# Reading a minibinder's interface with thiamine-phosphate synthase

Our target is thiamine-phosphate synthase from Acidobacteriota: MKITNQIGEPLIYLITEGEMTAENFTEKESRTLEIIKRAVQAKISLIQIREKKLSARLVFELASKAAEITRGTKTKLLINDRADIAFAANAEGVHLTSNSLSAATVRQNFPPHFIVGVSAHTIKEARAAKRQKADFITFSPIFFSFGKGKPQGLEKLREVCETLKPFPVVALGGIDETNYKSVLENGASGFAAIRFLNESFHHRNTEAEKTFEKIRDE

Our starting minibinder, 68 residues long: MKVETVFGKLKITLDDGNKMLVNGDSSEKEIEDLKEIIETPKLKKIAKKALKIALKELEKRLEKLKDS

Co-folded model of the target and the binder:
Amino acid sequence: MKITNQIGEPLIYLITEGEMTAENFTEKESRTLEIIKRAVQAKISLIQIREKKLSARLVFELASKAAEITRGTKTKLLINDRADIAFAANAEGVHLTSNSLSAATVRQNFPPHFIVGVSAHTIKEARAAKRQKADFITFSPIFFSFGKGKPQGLEKLREVCETLKPFPVVALGGIDETNYKSVLENGASGFAAIRFLNESFHHRNTEAEKTFEKIRDE
Amino acid sequence: MKVETVFGKLKITLDDGNKMLVNGDSSEKEIEDLKEIIETPKLKKIAKKALKIALKELEKRLEKLKDS
Repeated sequence: MKITNQIGEPLIYLITEGEMTAENFTEKESRTLEIIKRAVQAKISLIQIREKKLSARLVFELASKAAEITRGTKTKLLINDRADIAFAANAEGVHLTSNSLSAATVRQNFPPHFIVGVSAHTIKEARAAKRQKADFITFSPIFFSFGKGKPQGLEKLREVCETLKPFPVVALGGIDETNYKSVLENGASGFAAIRFLNESFHHRNTEAEKTFEKIRDE
Repeated sequence: MKVETVFGKLKITLDDGNKMLVNGDSSEKEIEDLKEIIETPKLKKIAKKALKIALKELEKRLEKLKDS
């Protein structure tokens, strides 16, 4: 498996903030690349560039610079939705959503080492992603998250993880320093976060970096 | 080289067997973005070949839409 956590290491998946526009691109790009550098130093497992307000050209520009930072490290860089941009920018793969190409289609039409993650919101979607040869899923939302549907909770997460194991399930939605352990205890292979992880690496918080190294080693 | 349409995307198969799906959207905005990506110096050679082929096909499709 291309996304195999080492024994005792949870997958930690940083997703970019989604606030970039053409107007703020220069400022936000610099900030985001700094966060990516620190995430790589902390050995974060996965990073997704998810910047839905940017044009294809600007996503490509950001992804190309991010790929230079992650290349040669254990951190894998994924691009939201656009497998073609991910490939062109030398990212390691793509993260697919409900409006994206299917995992099967991407698997059949990109090199075999290309990583495919899939957003799933139901056990049916989770099973379909595994059947279509995705490398992992995110299952969301676990906890309350603004603008998202009803939280699914830890019981549903446990059910999905048990049904799919050993297939990697990464918990997403409302995850922070107070609750990440609970998703791991319920069978998740790891967790993803937006605010929690971006804020941790933006403020040059050495304590947060040590905390993530500790999570990785446990 | 082979160009196919798969679920509204362009499937480019290069002579060495490498494949790539490229967004099949023939909008002027997407075509302009693609032109700029192709001119980027750091662009991987295989990706550049596939994107140039896709660009020619998308430009052809846009011309047909304008003639409709």

The site on the target includes helical residues such as A56, R57, F60, D84, F87, A88, T105 and N109, alongside loop residues such as N90, L101, S102 and F110. Every structure and binding effect here comes from computation, not experiment.

Each candidate is made from the best design so far, the incumbent, and compared with it.

## The strands, the first helix and the loop beyond

We begin with M20→Y, in the binder's third strand. The prediction is a looser binder than the incumbent. A flexible side chain becomes a bulky aromatic one, but neither design can be placed reliably on the target, so contacts cannot tell us why.

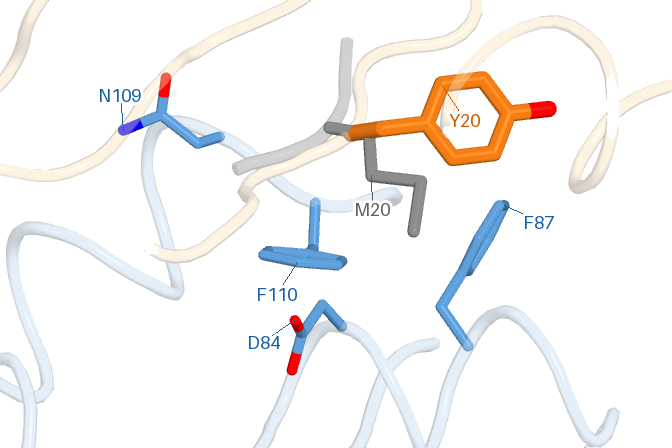
M20→Y, with the old side chain gray, the new one orange, and target D84, F87, N109 and F110 blue. These views use one predicted model apiece and draw its polar contacts as dashes; the discussion ignores those that don't recur across predictions.

Under D33→V, in the first helix, predicted binding is impaired. Valine removes a negative charge and branches close to the backbone, though the binder's position remains too uncertain to interpret.

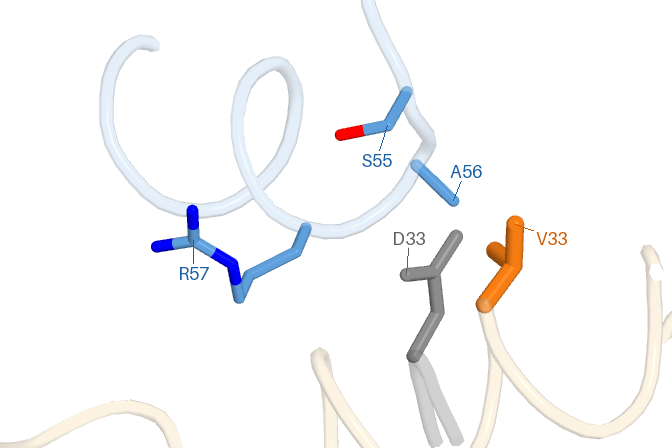
D33→V with target S55, A56 and R57.

For K11→H, in the second strand, the bottom line is poorer predicted binding. A long, positive side chain becomes a shorter ring, again with no trustworthy pose to consult.

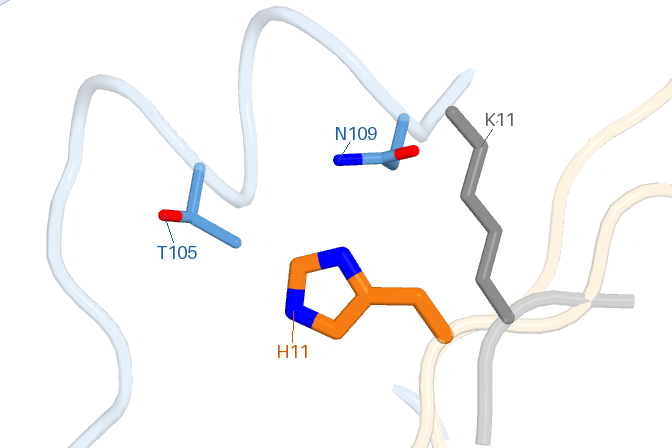
K11→H with target T105 and N109.

The binder bearing K19→Q, in the third strand, is expected to stick about as well as the incumbent. This candidate can be placed, and its glutamine only grazes target Q108 and N109. We keep lysine.

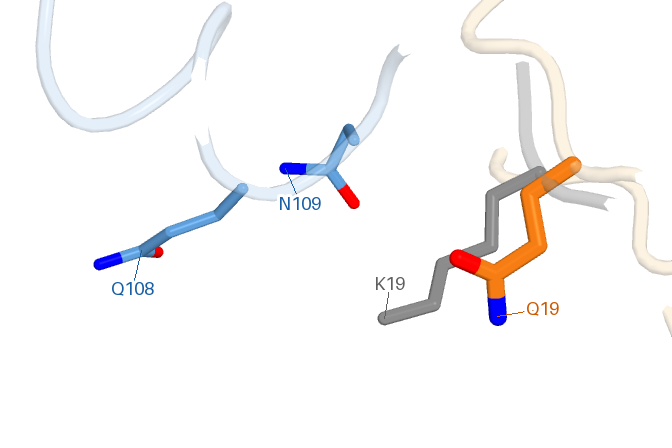
K19→Q with target Q108 and N109.

Now pair I37→L, in the first helix, with K44→L, in the following loop. Computed affinity is lower. With no dependable pose, we cannot explain the loss or assign it to either leucine.

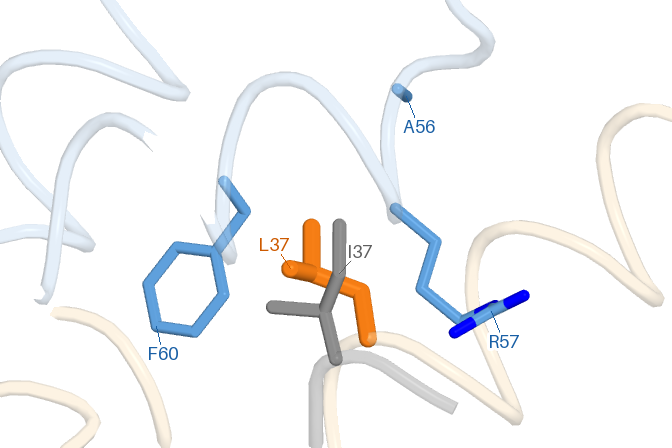
I37→L with target A56, R57 and F60.

The effect of K44→A, alone in that loop, is a reduction in predicted binding. Alanine removes both reach and charge, but the placement is still unresolved. Our starting design remains the incumbent.

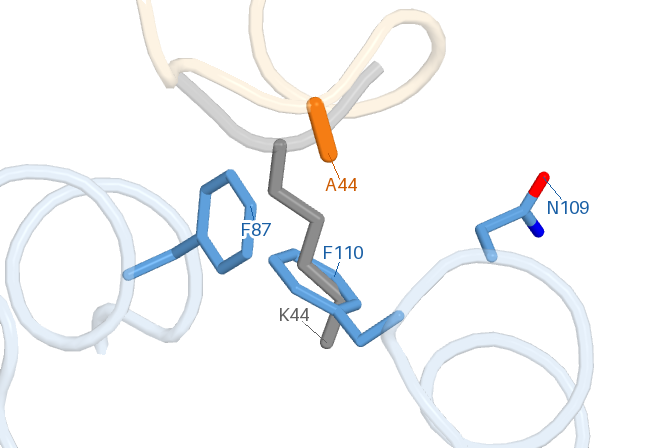
K44→A with target F87, N109 and F110, the old binder laid onto the new pose.

## Around target R57 and F60

Next comes E36→S, in the first helix. The prediction is a tighter binder, and this becomes the incumbent. The binder now has a credible pose, with serine resting against target R57. You might expect glutamate to suit an arginine, but perhaps a short side chain matters more here than opposite charge.

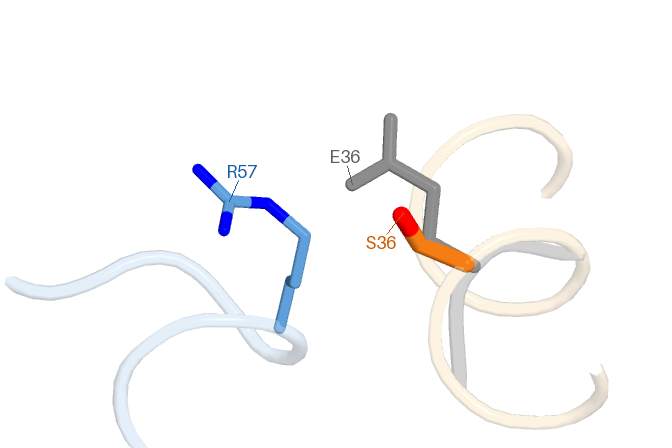
E36→S with target R57.

Under D33→E, in the same helix, predicted binding is severely impaired. The incumbent's aspartate lies against target A56 and R57 and hydrogen-bonds to the A56 backbone. Glutamate keeps the charge, yet the pose becomes unreliable, suggesting that one extra carbon spoils the fit.

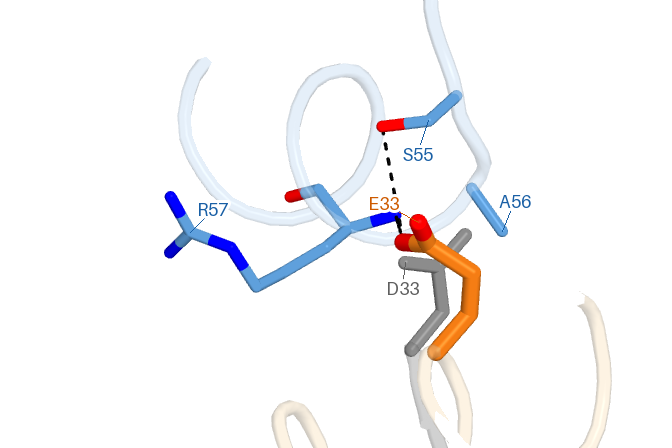
D33→E with target S55, A56 and R57.

For L43→T, in the loop between the helices, the verdict is greatly improved predicted binding, and we carry it forward. Both side chains touch target F60 and A88, so look at the surroundings. Binder D33 gains a hydrogen bond to the backbone of target R57. The backbone of binder K42 now bonds to target N90, and that of binder K44 to the backbone of target A88, while binder I37 leaves target R57. The smaller, polar threonine may let the loop settle more favorably.

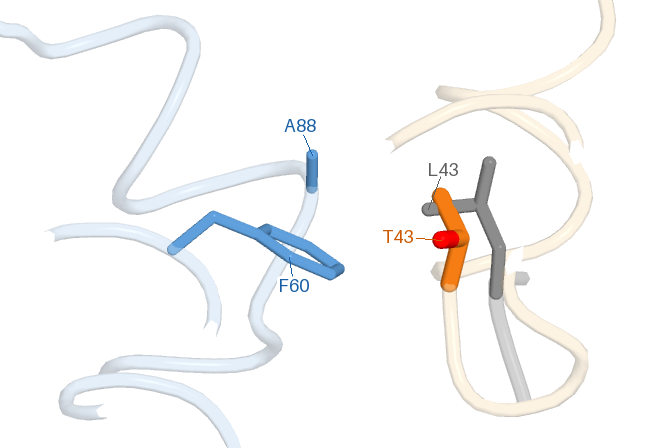
L43→T with target F60 and A88.

The binder bearing I37→V in the first helix and K42→E in the loop is expected to stick far worse than the incumbent. Valine still reaches target F60. Binder position 42 keeps its backbone bond to target N90, but its salt bridge with target E68 becomes a meeting of negative charges. Binder D33 also loses its bond to target R57. Repulsion is a plausible contributor, though neither edit is isolated.

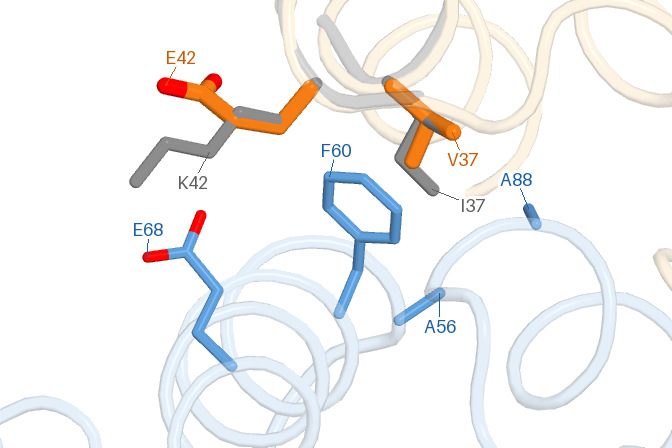
K42→E and I37→V with target A56, F60, E68 and A88.

With D33→Q, back in the first helix, computed affinity is much lower. The incumbent's aspartate bonds to the backbone of both target A56 and R57, whereas glutamine yields no reliable placement. Valine, glutamate and glutamine all fall short, so this position seems to need both short reach and a carboxylate.

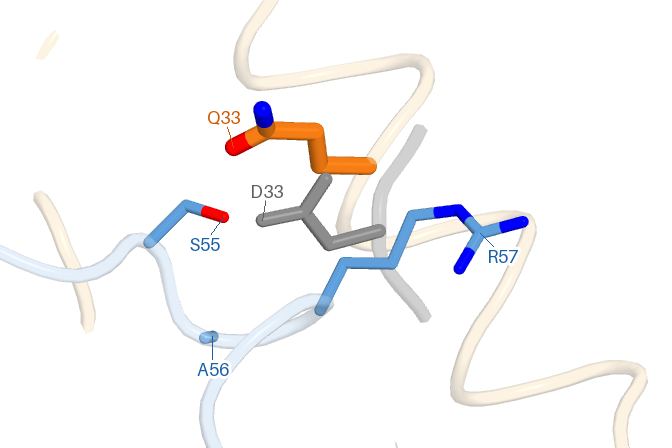
D33→Q with target S55, A56 and R57.

## Across target F87, A88 and their neighbors

The effect of K42→S in the loop, together with A47→W in the second helix, is a large reduction in predicted binding. In the incumbent, the lysine pairs with target E68 and the alanine nestles against target F87 and A88. The candidate has no convincing pose. Lost charge, crowding by tryptophan, or both could be responsible.

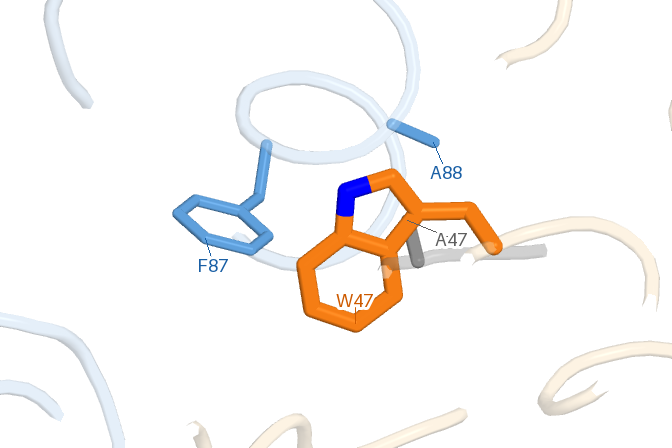
A47→W with target F87 and A88.

Take I37→Y, in the first helix. The prediction is a far looser binder. Isoleucine makes a nonpolar contact with target F60, while tyrosine leaves the docking uncertain. Its longer ring and hydroxyl probably find no comfortable room.

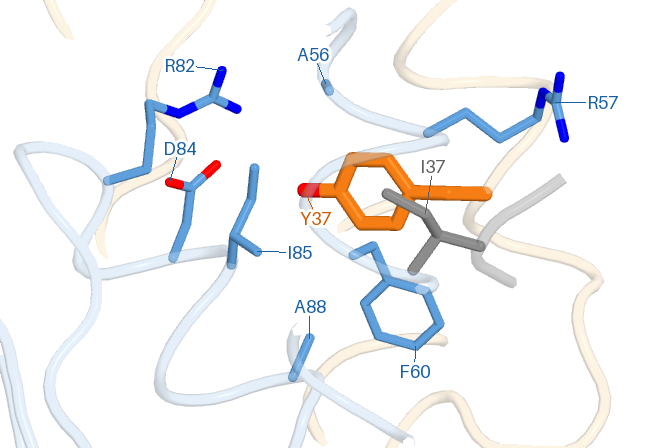
I37→Y with target residues including R57, F60, D84 and A88.

Under M20→Q in the third strand plus D33→Y in the first helix, predicted binding is badly impaired. The incumbent's methionine lies among target D84, F87 and F110, a largely aromatic setting that should suit it better than polar glutamine. Tyrosine, meanwhile, replaces the aspartate that bonds to the target backbone. No dependable pose survives, and we cannot divide the blame.

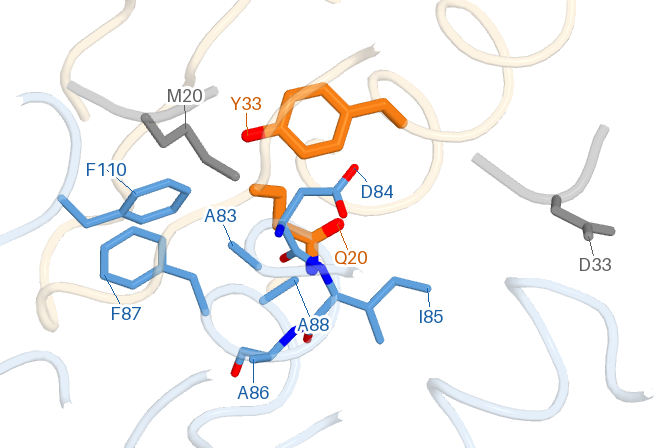
D33→Y and M20→Q with target residues including D84, F87 and F110, the variant laid onto the earlier design's pose.

## Back along target R57 and F60

For S36→K, in the first helix, the bottom line is poorer predicted binding. Lysine touches target R57, as serine does. A long, positive side chain may sit awkwardly beside arginine, and a preference for shortness would fit the glutamate result too.

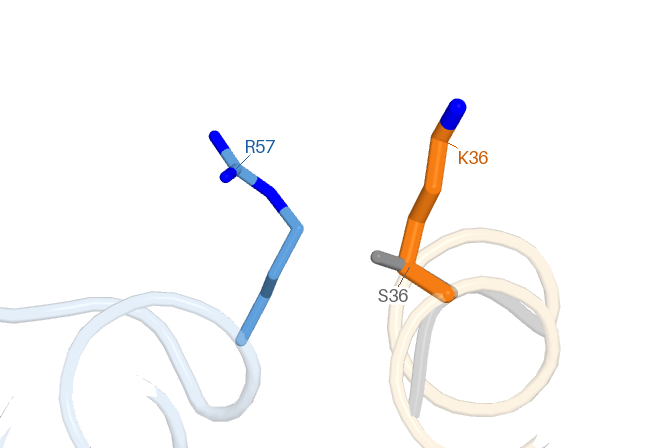
S36→K with target R57.

The binder bearing T43→V, in the loop, is expected to stick far worse than the incumbent. Valine keeps the contacts with target F60 and A88, and binder S36 even gains a hydrogen bond to target R57, so the contacts do not explain the drop. Threonine beats both leucine and similarly shaped valine, which suggests that its hydroxyl matters, perhaps for the loop's conformation.

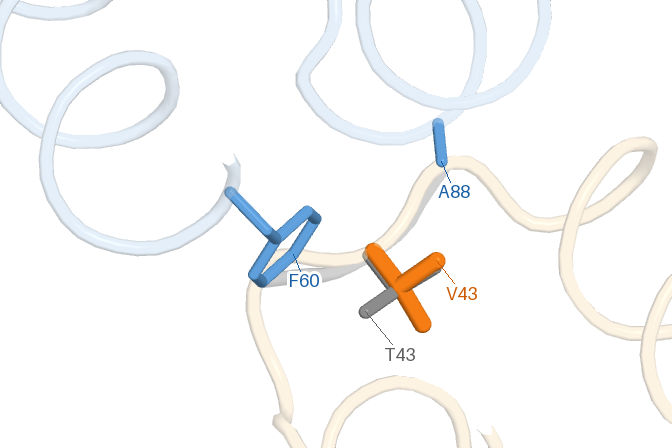
T43→V with target F60 and A88.

Combine S36→D in the first helix with T40→S in the loop, and computed affinity is similar. Aspartate stays against target R57 and adds a salt bridge. Serine preserves threonine's contact with target F60, while binder T43 loses touch with target A88. Gains and losses may cancel; the incumbent stays.

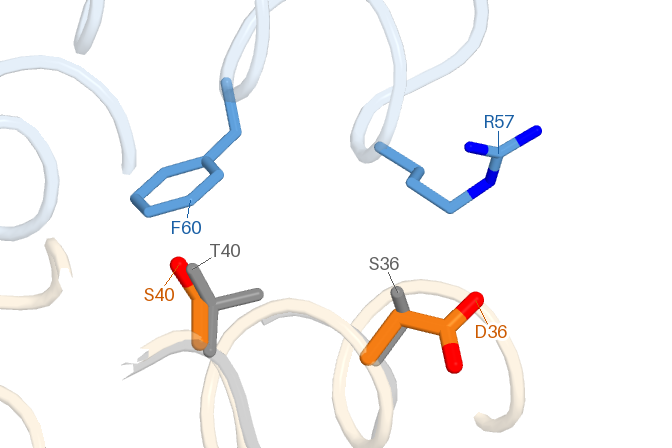
S36→D and T40→S with target R57 and F60.

## The patch from target L101 to F110

The effect of F7→E, in the loop after the first strand, together with L21→V in the third strand, is an improvement in predicted binding. We keep both edits. Phenylalanine only brushes target L101 and T105. Glutamate lies against target L101 and S102, hydrogen-bonding to the backbone and side chain of S102 and to T105; a carboxylate is a natural partner for such donors.

Valine retains leucine's contacts with target N109 and F110 and adds L101. Elsewhere, binder V6 meets target T105 and binder N23 meets target L101, although binder E30 comes near the like-charged target D84. The hydrogen bonds are an attractive explanation, but the credit belongs to the pair.

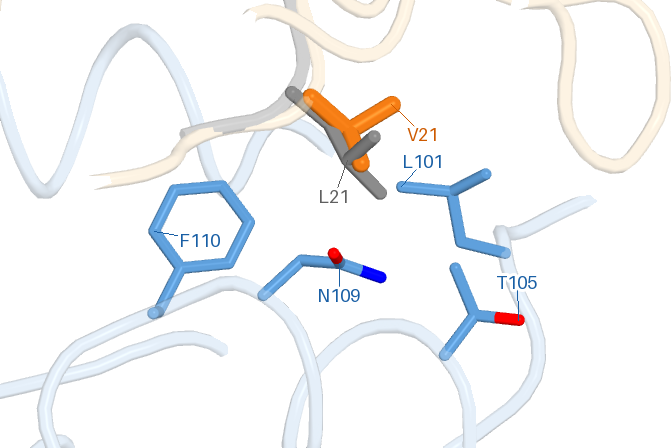
L21→V with target L101, T105, N109 and F110.

## The whole interface

The best design overall carries F7→E, L21→V, E36→S and L43→T. Its predicted binding is far better than the start's, and its interface is modelled with confidence.

Here is its sequence: MKVETVEGKLKITLDDGNKMVVNGDSSEKEIEDLKSIIETPKTKKIAKKALKIALKELEKRLEKLKDS

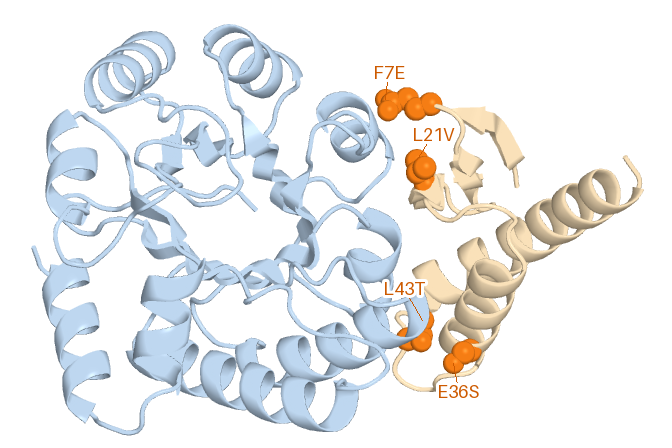
The final complex, with the target pale blue, the binder pale orange, and side chains that differ from the start as orange spheres.

So what does this target want? In the binder's first helix, the predictions favor aspartate at 33, bonding to the backbone of target A56 and R57. They favor a short side chain at 36, beside target R57, and isoleucine over tyrosine at 37, against target F60. In the following loop they favor threonine at 43, with the neighboring backbone bonded to target A88 and N90.

Around the strands, they favor glutamate at 7, facing target S102 and T105, together with valine at 21. The best model also keeps binder M20 and the small A47 against target F87, though A47 is only tested in a pair. So is binder K42, whose salt bridge with target E68 is absent from the final model.

The predictions advise against replacing binder D33, putting tyrosine at 20 or 37, placing a long charged residue at 36, or making 43 purely nonpolar.